Side-chain replacements in a minibinder against a Chloroflexota flavin reductase

The target was a flavin reductase from Chloroflexota, possibly a single domain of it.

Target sequence: MPLLKNDEETTMSDYELTGTRVEVLRHIPYGIHIITTRDHEGLHAASVSWVMQVSFEPTRLAVALRTPSRILQHVLNSQVFALNLIGREQADMAHAFFRYTHAGFDQDTLNGYRCRPGETACPLFVEAAAWIECQNVCTIQDCGDHTLIIADVVEVGMRPGAFVPLDLWESPWSYGG

Starting binder sequence: MERLTREDFERLFERLKGKSIKRIAEEIAAALRESGESLSEETIARFLRRGGKNLSEVISAIEYAARSQ

The two are predicted to dock like this:
Amino acid sequence: MPLLKNDEETTMSDYELTGTRVEVLRHIPYGIHIITTRDHEGLHAASVSWVMQVSFEPTRLAVALRTPSRILQHVLNSQVFALNLIGREQADMAHAFFRYTHAGFDQDTLNGYRCRPGETACPLFVEAAAWIECQNVCTIQDCGDHTLIIADVVEVGMRPGAFVPLDLWESPWSYGG
Amino acid sequence: MERLTREDFERLFERLKGKSIKRIAEEIAAALRESGESLSEETIARFLRRGGKNLSEVISAIEYAARSQ
């Protein structure tokens, strides 16, 4: 790297790189989903975007959750969770769970949305287009300000008919960059 | 009718220590019915298999599923 070029480019390249970095990282496609679990303190839900499949055999998902967060603590307590996949028309539902939500065991709603226990006893939203139930949660540490959890997929389901998933890119929100 | 407390479940599981999953599921289902709740033996057995040694998780699964009937 030439010394003269470094001096002349530092202001411009640093500023442009910062703006380009955020824009590029936001082009990674993600959905917006609602993660649910239950433990001895009740039912728990929060919206989540950073989800990916990481294995075919066994079928596994990875989810990145803020460190610390109440939803992370409860998923680790229970060792189960469900991802509730919602459609593009359900942005208000995703927004309702941007704040961590909790309910007792005798409640059949979370934030006014009806739910029922799945095969893992995780809450599944009746209005969700699809759901993925996971167990055997393990963690990857030192990922920065999120903890990566990895779990086995053990049950899946879907409402009849096709749906267009709620897409972070097309939403009024951002998470990333 | 009074629902089984977490302490009630803990006492039941201690009494049933060493029994088969089938026997434990039968006894838990019966105790739930006596308390006015309902959950199938098949569902309880599934929670037992999935929960492994984590008794707190198994009890939480049973509590939620039984109260949602």

All structures and binding effects described here were computed, and however reasonable they look, none was measured.

The first variant was Phe47→Leu, in the binder's third helix, where the phenylalanine rested against target Ala121. It ranked worse than the starting design, which remained the reference. The model could not place it with confidence, so its contacts were unknown, but leucine may have covered Ala121 less well than a flat ring.

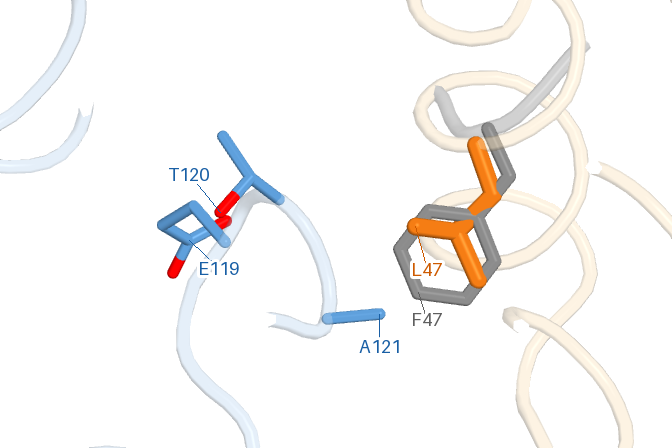
Phe47→Leu beside target Glu119, Thr120 and Ala121, with the old side chain gray, the new one orange and target residues blue. Throughout, dashed lines are the polar contacts of just the one model drawn; the text follows the consensus of the predictions, so the two can differ.

Ser60→Gln altered the fourth helix, where the serine hydrogen-bonded to the backbone of target Asp39 and His40. Predicted affinity decreased, and the replacement was dropped. No reliable binding arrangement emerged; glutamine was perhaps too long for a position so close to the target's main chain.

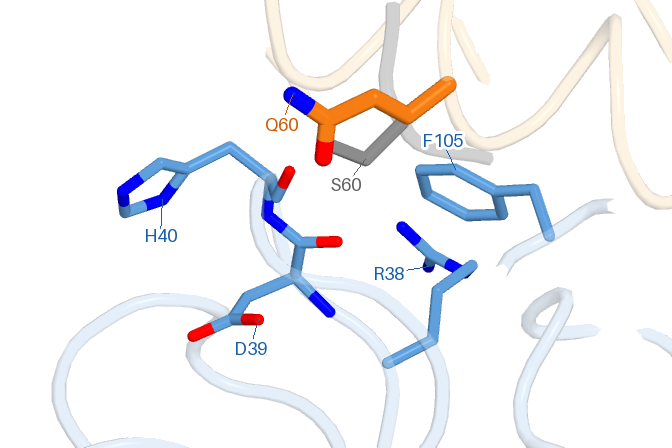
Ser60→Gln near target Arg38, Asp39, His40 and Phe105.

Ser60→Val replaced that same hydrogen-bonding serine with a branched hydrocarbon. This variant ranked better and became the reference. Valine lay against target Asp39, His40 and Phe105, while binder Arg6 gained a hydrogen bond to the His40 backbone. Compact nonpolar contact apparently made up for the lost hydroxyl.

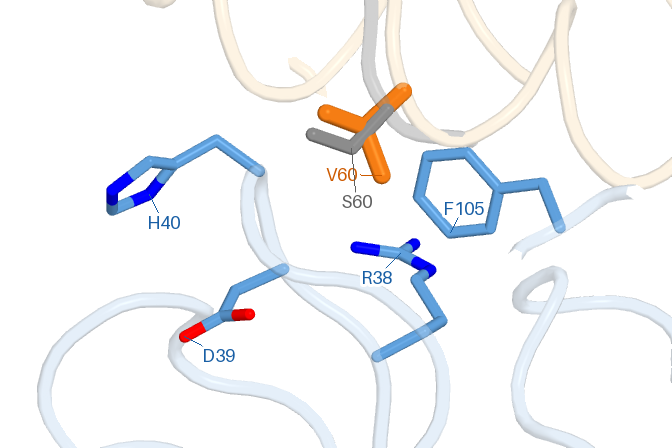
Ser60→Val near target Arg38, Asp39, His40 and Phe105.

Next came Arg46→Tyr/Ala65→His. Arg46, in the third helix, formed a salt bridge with target Glu119 and bonded to its backbone, while Ala65, in the fourth, only grazed target Pro117. By the model, the variant was far less likely to bind, and it was discarded. Its placement was uncertain. Losing the charge pair or crowding Pro117 could each have been responsible.

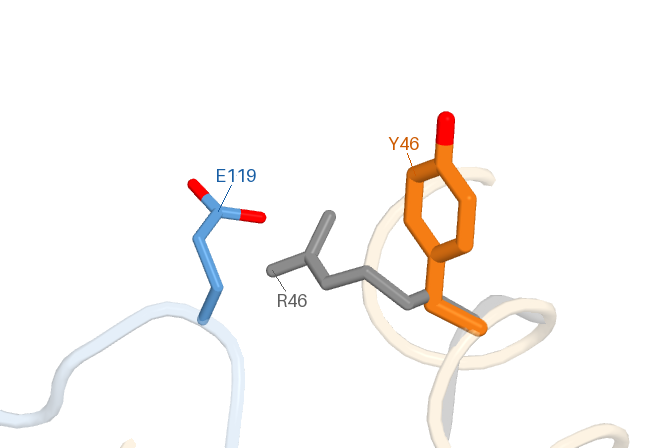
Arg46→Tyr beside target Glu119, with the variant superimposed on the earlier design's pose.

Glu63→Leu changed a fourth-helix residue that made only marginal contact with target Phe105. Predicted affinity increased, and this became the reference. Leucine hardly reached Phe105 either, although binder Arg67 now touched target Asp106. The contacts explained little, but removing a negative charge near an aromatic ring and an aspartate may have helped.

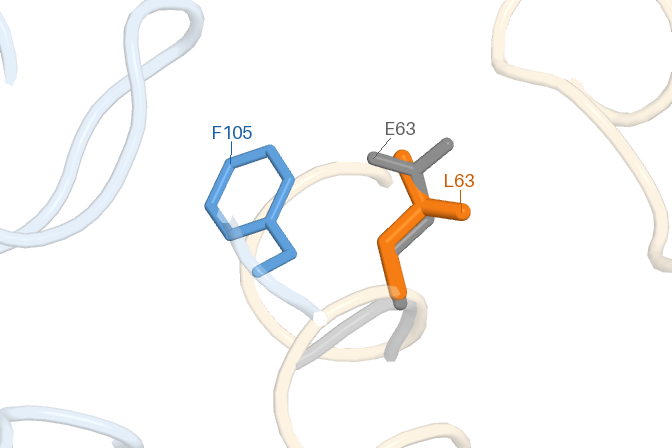
Glu63→Leu beside target Phe105.

Arg50→Asp reversed the charge of a third-helix residue that, in the reference, formed a salt bridge with target Glu155. The variant ranked far worse and was not kept. Aspartate scarcely reached target Gln135, binder Glu57 ended up near the like-charged target Asp39, and binder Arg3 lost its salt bridge to target Asp106. A carboxylate was probably unwelcome near the target's Glu119 and Glu155.

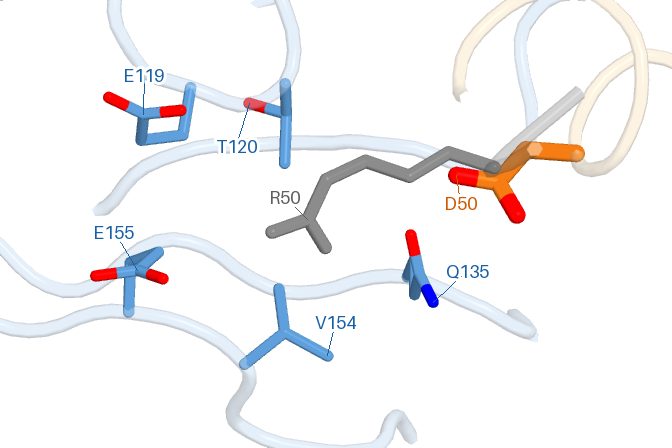
Arg50→Asp among target Glu119, Thr120, Gln135 and Glu155.

Glu57→Gln/Val60→Ser combined a new fourth-helix replacement with a return to the original serine. Glu57 had paired with target Arg38, and Val60 had contacted Arg38, Asp39, His40 and Phe105. The model judged this variant more likely to bind, making it the reference. Gln57 hydrogen-bonded to Arg38 and the backbone of target Asn77, and touched Asp39 and Ser78. Ser60 bonded to the His40 backbone, and binder Arg67 formed a salt bridge with target Asp106. A neutral amide plausibly suited the mixed charges of Arg38 and Asp39, though its effect was not isolated.

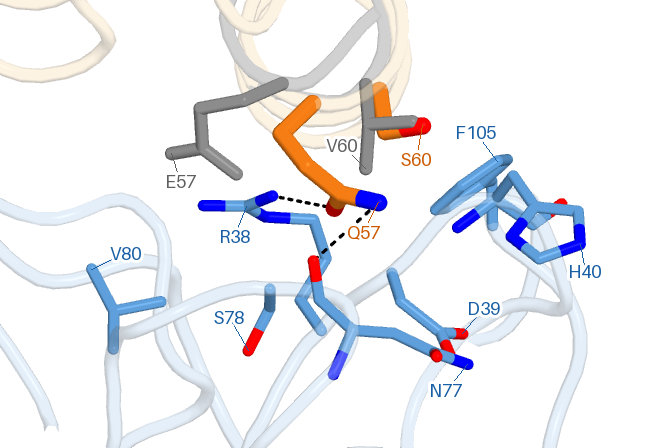
Glu57→Gln/Val60→Ser near target Arg38, Asp39, His40, Asn77, Ser78 and Phe105.

In Arg3→Lys/Arg67→Gln, both original residues, one in the binder's N-terminal loop and one in its fourth helix, formed salt bridges with target Asp106. Predicted affinity decreased, so both arginines stayed. Lys3 found no lasting partner, while Gln67 touched target Phe105 and bonded to the Asp106 backbone. That neutral contact seemed a poor substitute for charge pairing.

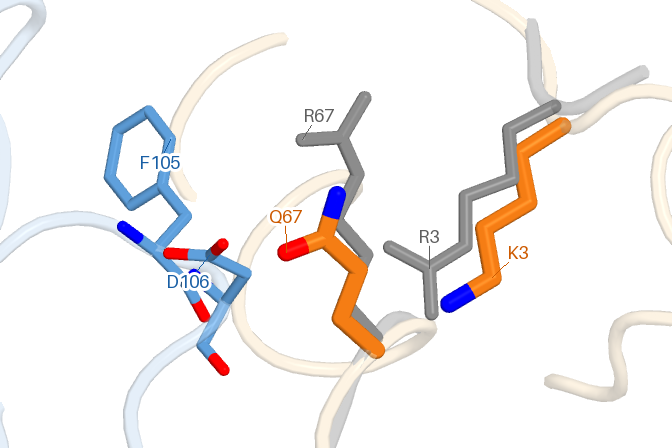
Arg3→Lys/Arg67→Gln near target Phe105 and Asp106.

Arg6→His/Gln57→Asp involved a first-helix arginine lying against target His40 and the glutamine bridging target Arg38 and Asn77. It ranked worse, leaving the reference unchanged. His6 only brushed His40, Asp57 kept just the bond from its own backbone to Arg38, and binder Arg67 lost its salt bridge. Thinner contact at either position, or renewed negative charge near target Asp39, could have accounted for the result.

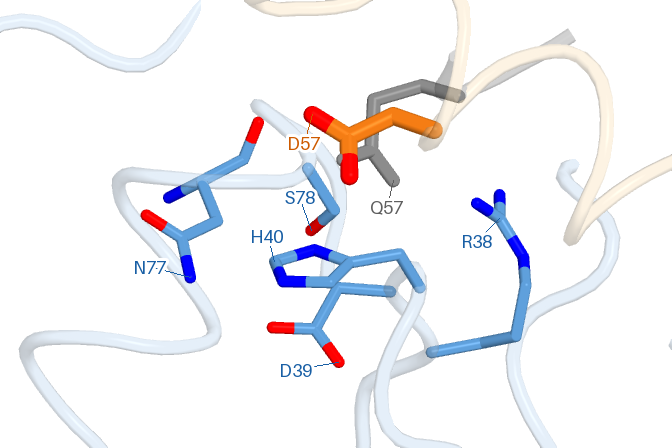
Gln57→Asp near target Arg38, Asp39, Asn77 and Ser78.

Tyr64→Met replaced a fourth-helix ring nestled among target Arg38, Leu43, Phe105, Arg116, Pro117, Ala121 and Pro123. Predicted affinity decreased sharply, and tyrosine was retained. The model found no convincing way to dock the variant. A slender, flexible methionine presumably could not fill this largely nonpolar site as the ring had.

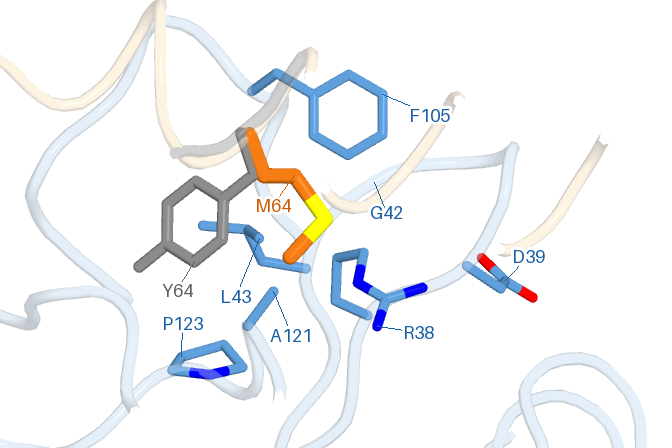
Tyr64→Met near target Arg38, Leu43, Phe105, Ala121 and Pro123, with the variant superimposed on the earlier design's pose.

Arg50→Ile/Gln57→Ser removed the arginine's links to target Glu155 and the Glu119 backbone, along with the glutamine that reached Arg38, Asp39, Asn77 and Ser78. The variant ranked better and took over as the reference. Ile50 lay against target Thr120 and Gln135, and Ser57 hydrogen-bonded to Arg38 and the Ser78 backbone. Binder Asn54 also gained a bond to the Asn77 backbone. Either replacement might have driven the gain, but position 50 evidently did not require a positive charge.

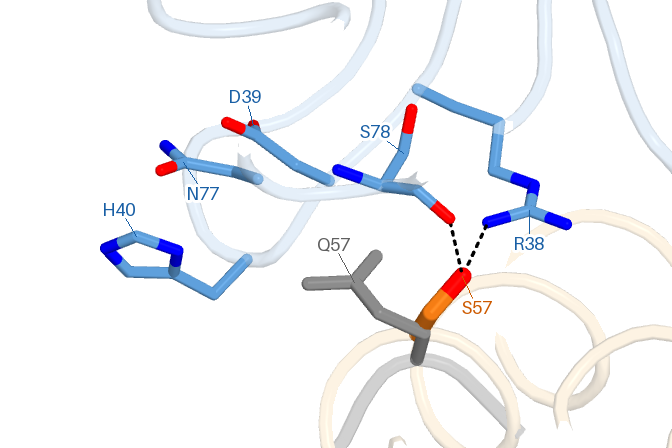
Gln57→Ser near target Arg38, Asp39, Asn77 and Ser78.

Arg3→Tyr/Asn54→Tyr changed two binder loop residues, the first paired with target Asp106 and the second bonded to the backbone of target Asn77. The model rated it much less likely to bind, and neither replacement was carried forward. Tyr3 made no persistent contact, and Tyr54 leaned on target Gln79 instead. Binder Arg67 lost its salt bridge, and binder Ser60 traded its bonds to the Asp39 and His40 backbone for one to Arg38. The rings probably failed to repay the polar contacts lost.

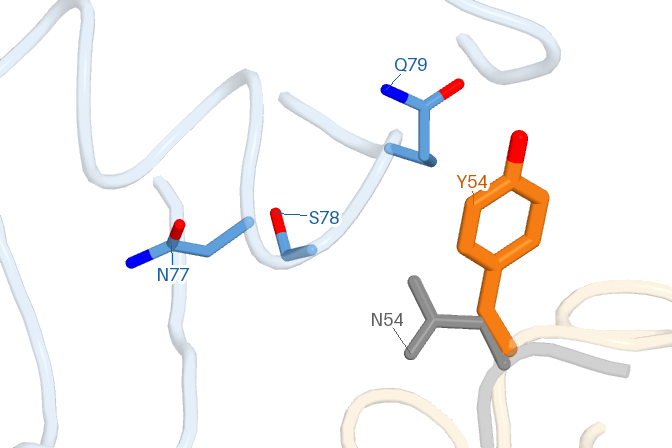
Asn54→Tyr beside target Asn77, Ser78 and Gln79.

Ile50→Val trimmed one carbon from the side chain touching target Thr120 and Gln135. It ranked worse, so isoleucine stayed. Valine still met Gln135 but no longer Thr120, suggesting that the extra reach mattered.

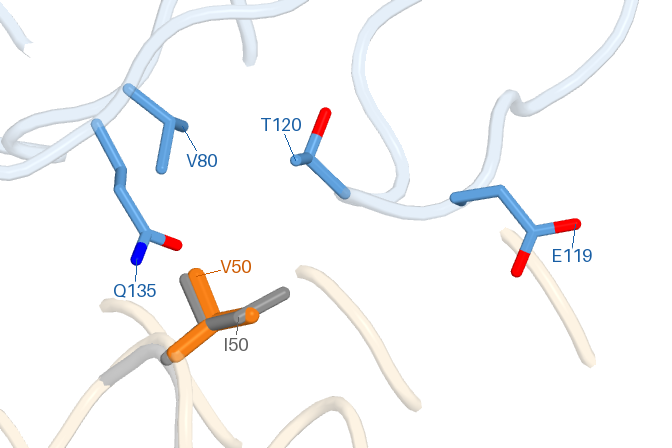
Ile50→Val near target Val80, Glu119, Thr120 and Gln135.

Arg6→Tyr/Phe47→Tyr altered the residues resting on target His40 and Ala121, respectively. Predicted affinity increased, and the variant became the reference. Each tyrosine kept its predecessor's partner, and binder Ser56 now touched His40 and hydrogen-bonded to its side chain and backbone. Binder Ser57 and Ser60 gave up some hydrogen bonding. A snugger fit around His40 may have been the benefit, but neither tyrosine was tested alone.

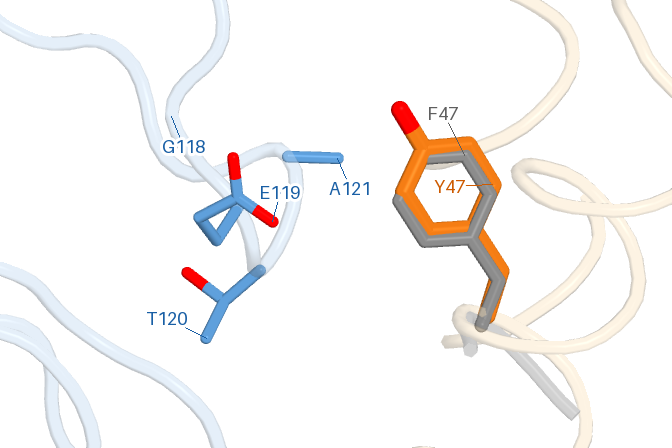
Phe47→Tyr beside target Gly118, Glu119, Thr120 and Ala121.

Ser56→Asn/Tyr64→Arg replaced the fourth-helix serine bonded to target His40 and the tyrosine that contacted Leu43, Pro117, Ala121 and Pro123 and bonded to the Arg116 backbone. It ranked far worse and was rejected, with no trustworthy complex to inspect. Given the methionine result, losing the ring was a likely cause, although Asn56 could also have contributed.

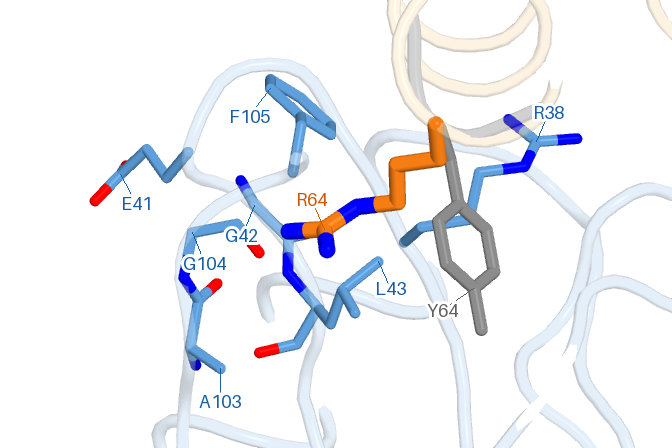
Tyr64→Arg near target Arg38, Leu43 and Phe105, with the variant superimposed on the earlier design's pose.

The best design overall therefore carried Arg6→Tyr/Phe47→Tyr/Arg50→Ile/Glu57→Ser/Glu63→Leu, with Ser60 restored. It ranked far better than the starting design, and its interface was predicted with confidence.

Final binder sequence: MERLTYEDFERLFERLKGKSIKRIAEEIAAALRESGESLSEETIARYLRIGGKNLSSVISAILYAARSQ

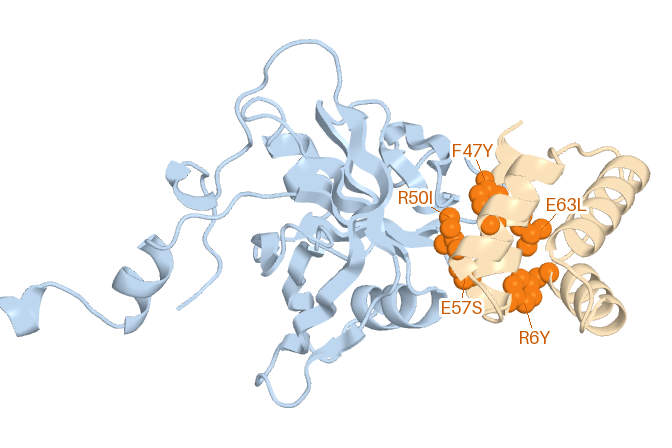
The whole final complex, with the target pale blue, the binder pale orange and side chains that differ from the start as orange spheres.

Taken together, the predictions favored a binder anchored by Tyr64 in the target's Leu43, Pro117, Ala121 and Pro123 patch. Nearby, they preferred an aromatic ring at binder position 47 over target Ala121, and isoleucine at 50 spanning Thr120 and Gln135. Along the target's Arg38–His40 and Asn77–Ser78 stretches, they favored neutral hydrogen-bonding residues at binder positions 54, 56 and 57, with a compact serine or valine at 60. Leucine suited position 63 beside target Phe105, and tyrosine fitted position 6 against His40. The best design also kept Arg46 facing target Glu119 and Arg3 and Arg67 facing Asp106, though these were only ever changed in paired replacements.

The choices to avoid, by the model, were flexible chains in place of the ring at 64, leucine at 47, a long side chain at 60, and aspartate or the shorter valine at 50. With less certainty, the predictions also argued against acidic residues at 57 and bulky rings at loop positions 3 and 54.